A binder for the bacterial mRNA interferase RelE/StbE faces a mixed chemical problem. The site combines aromatic and aliphatic side chains with charged ones, mostly basic, and the exposed backbone of a strand. Covering the nonpolar surface displaces water from the polar groups nearby, which then need new partners.

Target sequence: MAERKRLDFSISFRRAYQQLPAEIQAKVDKQLRLFKNNPGHPSLKIHPIRGTDGIWEAYVDIHYRFTFEIHKDWYLFRMVGTHDILKKEARR

Starting minibinder: MIFAKLAKPFNKSSKGIDEIIDLAEKSSKSEATKKSTIAKAEKLKRKVNAFGNRKVEKALEKGATKEDFKEIKEVLKGVKKVQKDLKKEVQ

Modelled complex:
């Protein structure tokens, strides 16, 4: 049985979340619940961001995504927003 | 919108702590006092963030209860008192 990792949220993630439309906030909440229960859930569409070292992206809807890091004992949620904005923030 | 209800008070608290750090950096107090206040504010910010993350994680898994919101209110009230004391150190 796989050990569940804890979820940590950066201040940037929490602030960006507050700025999202209410409809998108609800979708993010749903996706985070799916992630907590099963990070392998297919609706998350998780994949690594090319050109980064260890940054991953998950689907929220057609325009919105969130990004995170995978650590031994936790996930660090970095940012949430439109796909274009997150690609810019995730670049090295 | 559980994350939204939880995130708002923690974001407000974090902003208040950031304002203290800014005040300390601009203060006419000694460098030792400024560094001490900033270190205390940063430690407080880390504690508030950790507490908030645990409450959000619990809420995502099991939902948030009235007891959770009561606890959050009391903890952040205590944080606000510490913020007031830190502001006095640098004013």
């Amino acid at each position: 049985m796989a050990e569940r990792k804890r979820l940590d949220f950066s201040i940037s993630f929490r602030r960006a979340y507050q700025q999202l439309p209410a409809e998108i906030q609800a979708k993010v909440d749903k996706q985070l619940r799916l992630f907590k229960n099963n990070p392998g859930h297919p609706s998350l569409k998780i994949h690594p961001i090319r050109g980064t070292d260890g940054i991953w992206e998950a689907y929220v809807d057609i325009h919105y995504r969130f990004t995170f890091e995978i650590h031994k004992d936790w996930y660090l949620f970095r940012m949430v927003g439109t796909h274009d904005i997150l690609k810019k923030e995730a670049r090295r | 919108m559980i994350f939204a209800k939880l995130a708002k008070p923690f974001n407000k608290s974090s902003k208040g702590i950031d304002e203290i750090i800014d005040l300390a950096e601009k203060s006419s107090k000694s460098e030792a006092t400024k560094k001490s206040t900033i270190a205390k504010a940063e430690k407080l910010k880390r504690k508030v963030n950790a507490f908030g993350n645990r409450k959000v994680e619990k809420a995502l898994e099991k939902g948030a209860t009235k007891e959770d919101f009561k606890e959050i209110k009391e903890v952040l009230k205590g944080v606000k008192k510490v913020q007031k004391d830190l502001k006095k150190e640098v004013q």

All structures and binding changes described here are computational predictions, not experimental observations.

The 91-residue binder starts with its first helix against target Arg14, Arg15 and Tyr17, and its second along the target strand from Arg6 to Phe9. Substitutions always refer to the binder, and each variant is compared with its parent, the best design so far.

## Variant 1: Asn11→Glu/Glu61→Trp

Asn11→Glu/Glu61→Trp leaves the binder's predicted hold on the target far looser. In the parent, Asn11 lies against target Arg14 and hydrogen-bonds to its backbone, while Glu61 forms a salt bridge with target Arg4. Tryptophan cannot replace that charge pair, but the variant has no reliable pose, and either substitution could be responsible.

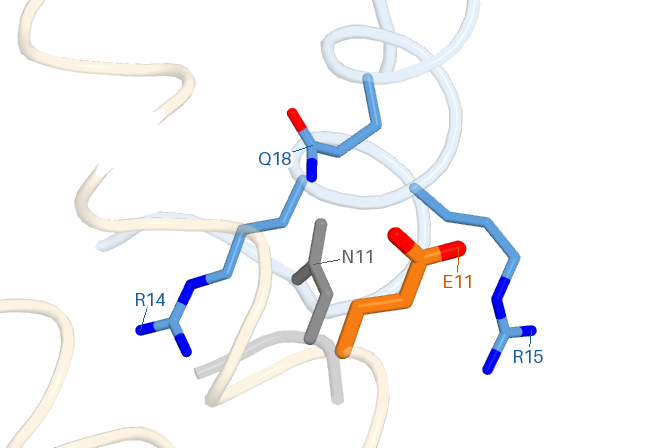
Asn11→Glu is shown with the old side chain in gray, the new one in orange, and target Arg14, Arg15 and Gln18 in blue. These views use one predicted model apiece and draw its polar contacts as dashes; the discussion ignores those that don't recur across predictions.

## Variant 2: Ala4→Thr

Per the model, Ala4→Thr probably does not alter affinity appreciably. This first-helix position keeps its backbone hydrogen bond to target Tyr17 and trades packing against that residue for hydrogen bonds to target Tyr17 and Gln25. The gains may only offset the lost packing and the cost of desolvating a hydroxyl. Ala4 stays.

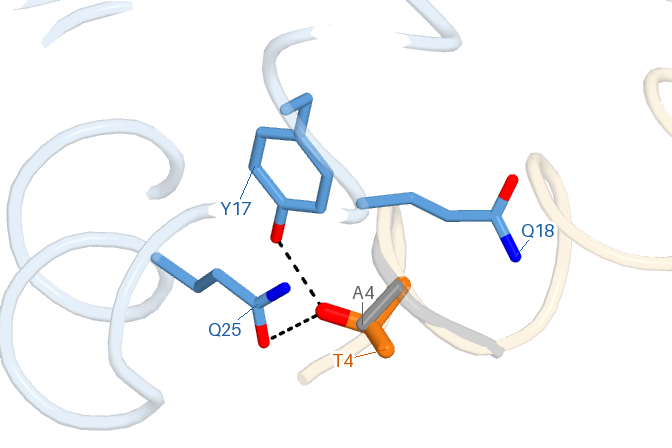
Ala4→Thr is shown with target Tyr17, Gln18 and Gln25.

## Variant 3: Phe3→Leu/Ala4→Gly

After Phe3→Leu/Ala4→Gly, the binder is expected to bind far more loosely. Phe3 normally nestles among target Phe9, Phe13, Arg14, Tyr17 and Leu32, with Ala4 also against the tyrosine. The new contacts are uncertain, but shrinking both side chains plausibly underfills this patch, and glycine may also destabilize the helix.

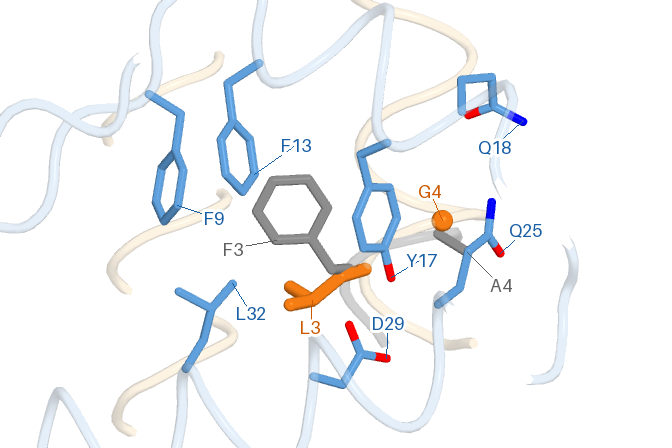
Phe3→Leu/Ala4→Gly appears with target residues including Phe9, Phe13, Tyr17 and Leu32.

## Variant 4: Ser14→Arg/Asp18→Leu

Much weaker binding is computed for Ser14→Arg/Asp18→Leu. In the parent's first helix, Ser14 grazes target Ile11 and Arg15, and Asp18 pairs with that arginine. No dependable pose emerges, though removing an acid and adding a base plausibly turns local attraction into repulsion.

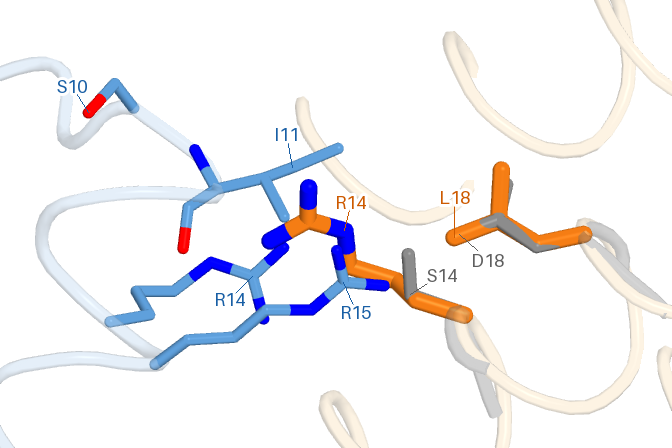
Ser14→Arg/Asp18→Leu is overlaid on the parent's pose beside target Ser10, Ile11, Arg14 and Arg15.

## Variant 5: Ser14→Ile/Asn53→Phe

Ser14→Ile/Asn53→Phe leaves the modelled hold looser. Ser14 makes only marginal contact, whereas Asn53, in the second helix, rests against target Asp8 and Phe9 and hydrogen-bonds to the latter's backbone. A phenyl ring cannot supply that bond, although the variant's placement is uncertain and the two effects cannot be separated.

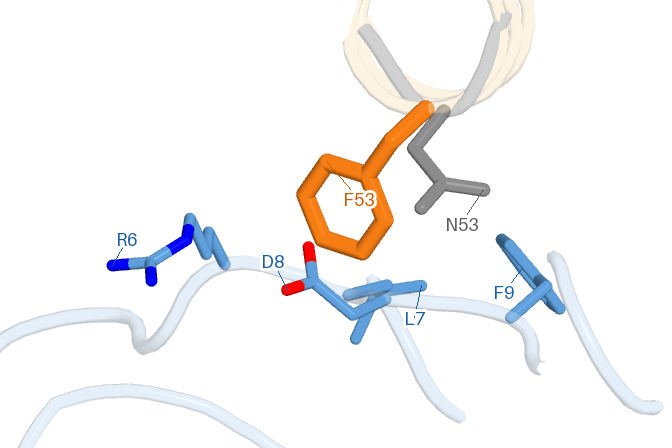
Asn53→Phe is overlaid on the parent's pose beside target Arg6, Leu7, Asp8 and Phe9.

## Variant 6: Leu60→Val/Glu61→Asp

Per the model, Leu60→Val/Glu61→Asp probably lowers affinity greatly. From the second helix, Leu60 reaches target Leu32 and Arg33, and Glu61 reaches target Arg4. Both replacements preserve chemical character but shorten the side chain. Lost reach is a reasonable inference, with no trustworthy pose to confirm it.

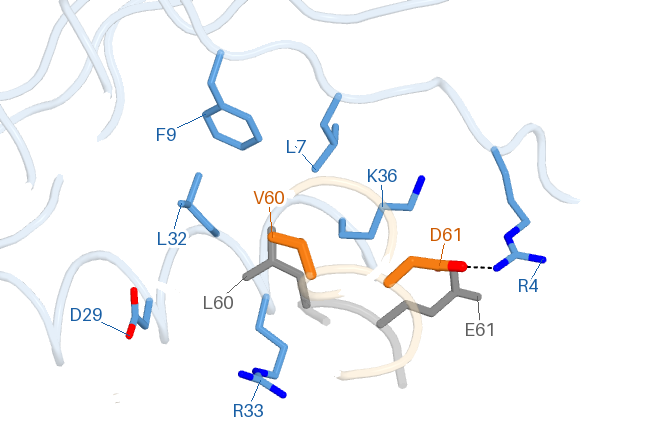
Leu60→Val/Glu61→Asp appears with target residues including Arg4, Leu32, Arg33 and Lys36.

## Variant 7: Phe10→Tyr/Glu57→Tyr

After Phe10→Tyr/Glu57→Tyr, predicted binding is far looser. Phe10, in the first helix, merely brushes target Arg14. Glu57, in the second, lies against target Arg6, Leu7 and Lys36, hydrogen-bonding to the leucine's backbone and forming a salt bridge with the lysine. Losing this carboxylate may matter, but the new contacts are unresolved.

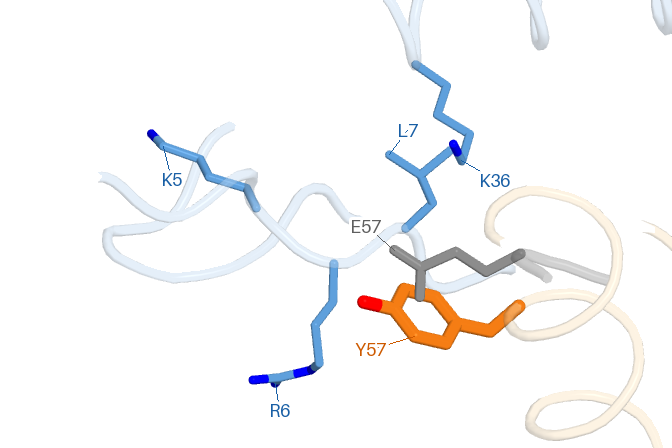
Glu57→Tyr is shown with target Lys5, Arg6, Leu7 and Lys36.

## Variant 8: Asp18→Trp

The computed result for Asp18→Trp is much weaker binding. A bulky, neutral indole replaces the salt-bridge partner of target Arg15, and the binder cannot be placed reliably. Since the leucine-containing variant 4 also fares badly, lost charge is a plausible common cause.

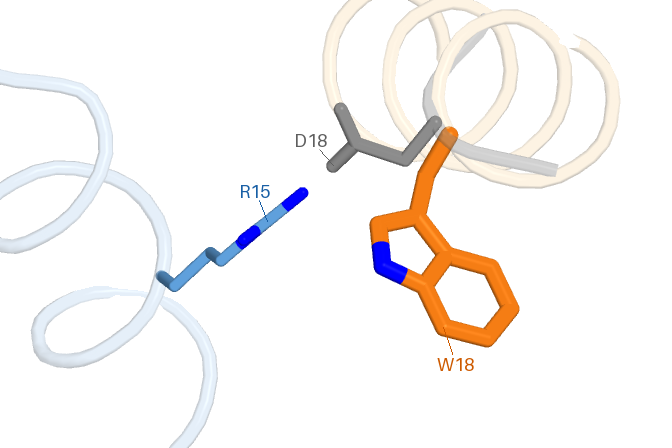
Asp18→Trp is overlaid on the parent's pose beside target Arg15.

## Variant 9: Ala4→Lys/Asn49→Ser

Ala4→Lys/Asn49→Ser leaves the predicted grip far looser. In the parent, Ala4 sits against target Tyr17, and Asn49 hydrogen-bonds to target Arg14 from the second helix. Lysine might crowd the tyrosine, or serine might fall short of the arginine; the uncertain structure cannot distinguish these possibilities.

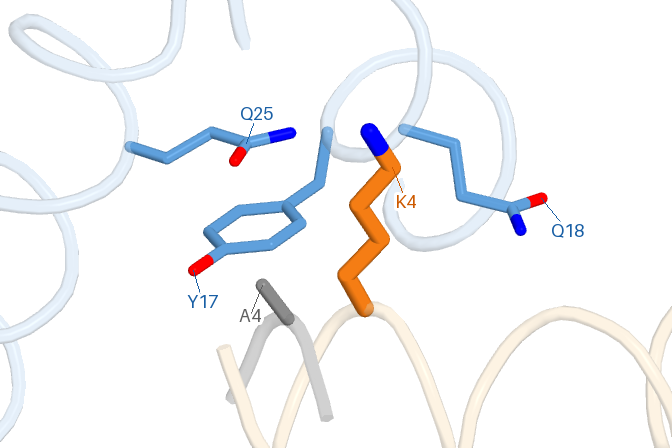
Ala4→Lys is shown with target Tyr17, Gln18 and Gln25.

## Variant 10: Asn53→His/Lys81→Glu

According to the model, Asn53→His/Lys81→Glu probably lowers affinity sharply. Lys81, in the third helix, has no persistent target contact, so suspicion falls on the bond from Asn53 to the backbone of target Phe9. Histidine may not reproduce the amide's geometry, but the pose is unresolved and an indirect effect of the charge reversal remains possible.

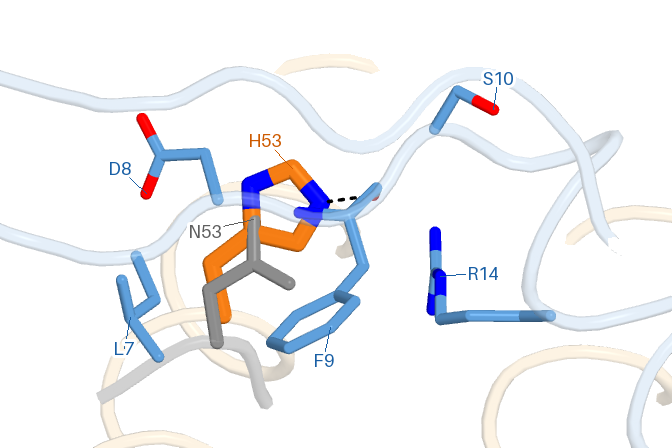
Asn53→His is shown with target Leu7, Asp8, Phe9, Ser10 and Arg14.

## Variant 11: Glu57→Ile

After Glu57→Ile, the binder is predicted to bind far more loosely. An isoleucine side chain can neither pair with target Lys36 nor hydrogen-bond to the backbone of target Leu7. Even without a settled pose, this single substitution supports the inference that an acid suits the position.

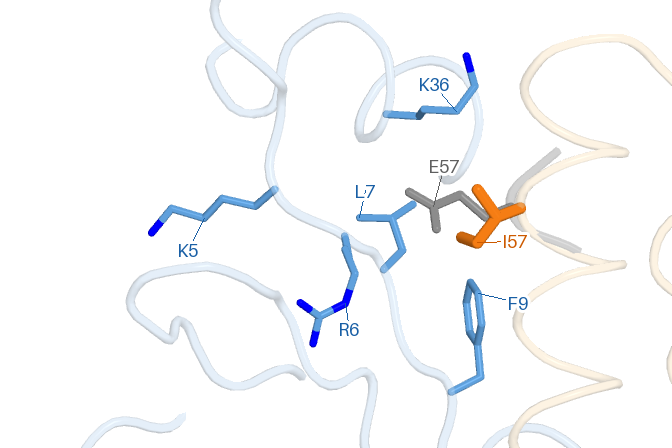
Glu57→Ile appears with target residues including Arg6, Leu7 and Lys36.

## Variant 12: Arg54→Lys

Much weaker binding is computed for Arg54→Lys. Arg54, in the second helix, forms a salt bridge with target Asp8 and hydrogen-bonds to the backbone of target Leu7, despite the like charge of target Arg6 nearby. Lysine's contacts are undetermined, but it keeps the charge, suggesting that the guanidinium's reach and hydrogen-bonding geometry matter here.

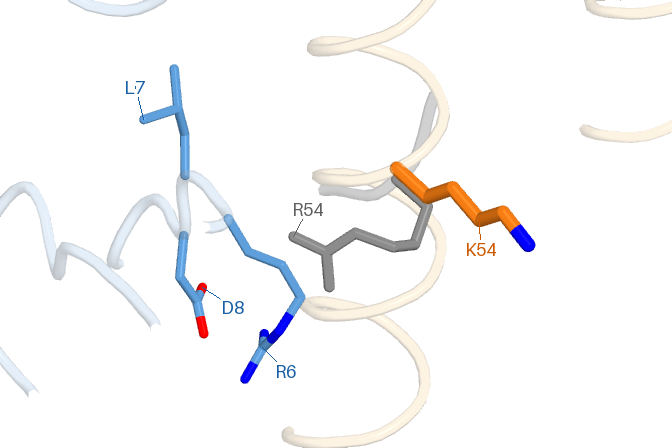
Arg54→Lys is shown with target Arg6, Leu7 and Asp8.

## Variant 13: Phe10→Tyr/Asn11→Trp

Phe10→Tyr/Asn11→Trp loosens the modelled hold. Both parent residues meet target Arg14, Phe10 only lightly and Asn11 through packing and a bond to its backbone. Tryptophan may fit poorly where a small amide approaches the main chain, although no reliable pose singles out either substitution.

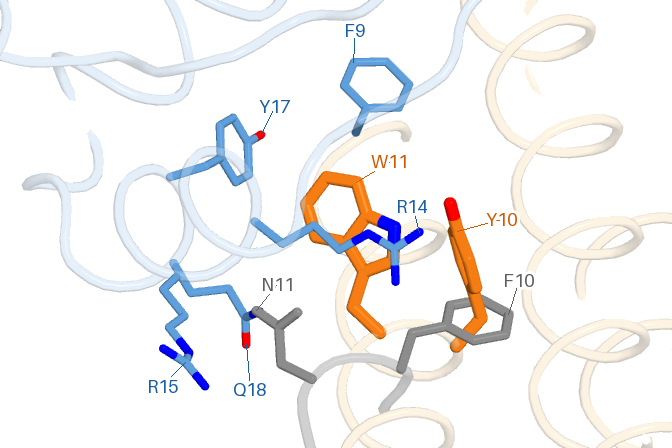
Phe10→Tyr/Asn11→Trp appears with target residues including Arg14, Arg15 and Gln18.

## Variant 14: Ile2→Ala/Leu60→Ile

Per the model, Ile2→Ala/Leu60→Ile probably reduces affinity greatly. Ile2, at the start of the first helix, skims target Asp29 and Arg33, while Leu60 rests against target Leu32 and Arg33. The new arrangement is uncertain. Like valine in variant 6, isoleucine branches near the backbone and may fit position 60 poorly, but neither is tested alone.

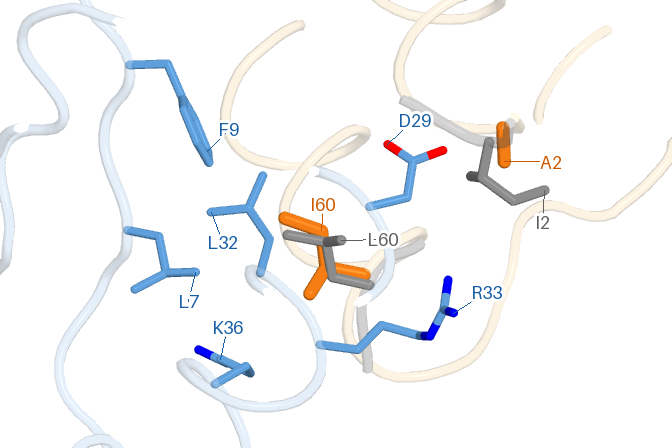
Ile2→Ala/Leu60→Ile appears with target residues including Asp29, Leu32 and Arg33.

## Variant 15: Phe3→Leu/Ala7→Phe

After Phe3→Leu/Ala7→Phe, the binder is expected to bind far more tightly. Ala7 only grazes target Arg14 and Gln18, but Phe7 packs against target Phe9, Phe13, Arg14 and Tyr17, taking over most of Phe3's role from one helical turn away. Leu3 lies against target Tyr17 and Asp29, and Leu60 gains contact with target Lys36.

Phe3→Leu also occurs in variant 3, where no replacement ring is supplied. The contrast suggests that this patch favors an aromatic partner, which either position can deliver. Both substitutions pass into the new parent.

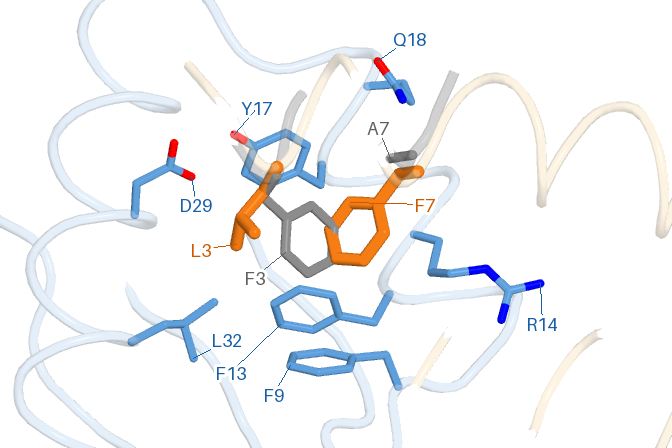
Phe3→Leu/Ala7→Phe appears with target residues including Phe9, Phe13, Arg14, Tyr17 and Asp29.

## Variant 16: Glu57→Asp

Tighter binding is computed for Glu57→Asp. In the current parent, Glu57 touches target Leu7 but no longer hydrogen-bonds to its backbone. Asp57 trades that packing for the hydrogen bond, retaining contact with target Arg6 and the salt bridge to target Lys36. Unlike tyrosine or isoleucine, it preserves the carboxylate, apparently at a more suitable distance.

Elsewhere, the Leu3 backbone bonds to target Asp29, Leu60 reaches target Phe9, and Glu61 settles against target Arg4. Asp57 is carried forward.

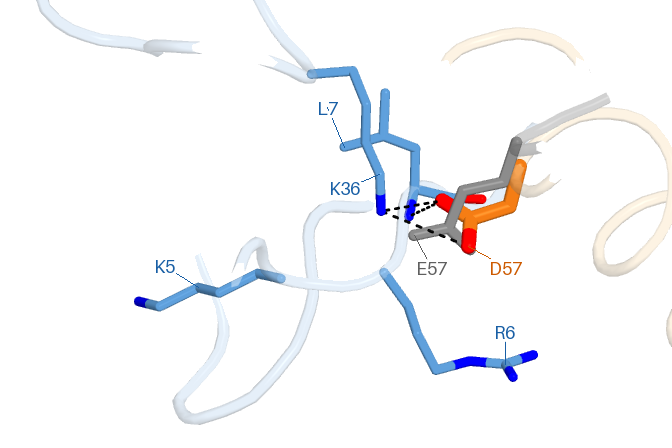
Glu57→Asp is shown with target Lys5, Arg6, Leu7 and Lys36.

## Variant 17: Lys15→Asn/Lys45→Gln

Lys15→Asn/Lys45→Gln leaves the predicted hold tighter. The parent's lysines scarcely contact target Arg15 and Ile11, respectively. Now Asn15, in the first helix, hydrogen-bonds to that arginine, and Gln45, in the second, packs against the isoleucine. Binder Ser14 and the Phe10 backbone also gain hydrogen bonds to target Arg14. Neutral amides plausibly approach this basic surface more easily than lysines, though neither substitution can be credited alone. Both are kept.

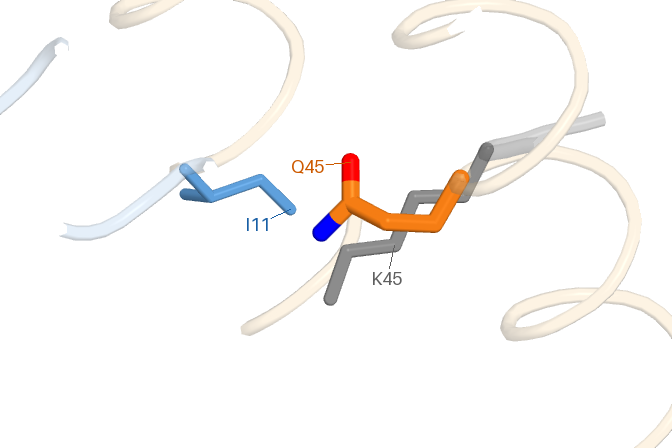
Lys45→Gln is shown with target Ile11.

## What the predictions favor

The best design overall is variant 17, which carries Phe3→Leu/Ala7→Phe/Lys15→Asn/Lys45→Gln/Glu57→Asp. It ranks far above the start and has a confidently predicted interface.

Final sequence: MILAKLFKPFNKSSNGIDEIIDLAEKSSKSEATKKSTIAKAEKLQRKVNAFGNRKVDKALEKGATKEDFKEIKEVLKGVKKVQKDLKKEVQ

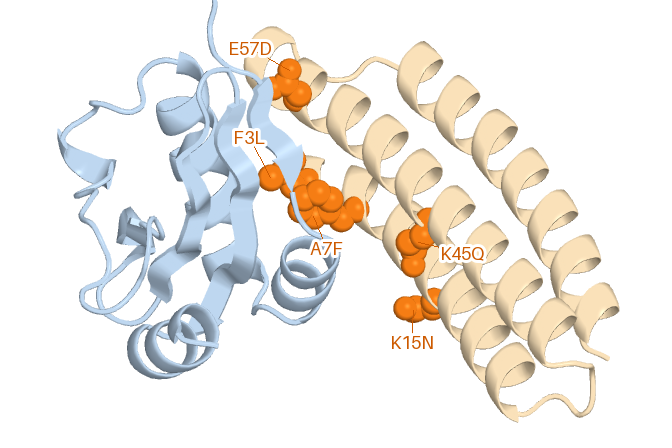
The whole complex shows the target in pale blue and the binder in pale orange, with side chains that differ from the start as orange spheres.

For the nonpolar surface, the predictions favor an aromatic ring at binder position 7 against target Phe9, Phe13 and Tyr17, accompanied by Leu3 and a small residue, alanine or threonine, at position 4. Binder Val56 and Leu60 extend this packing from the second helix.

Around that core, they favor acids facing the target's bases: binder Asp18 for target Arg15, Asp57 for target Lys36, and Glu61 for target Arg4. Small amides at binder positions 11, 15, 49 and 53 supply hydrogen bonds, while Gln45 covers target Ile11. Arginine is preferred to lysine at position 54 in the starting design, although it is not among the final contacts.

The predictions argue against leaving the aromatic patch unfilled, replacing interface acids or amides with bulky nonpolar groups, and placing positive charge near target Arg15. Even conservative substitutions need individual checking, because side-chain length and shape appear to matter alongside chemical class.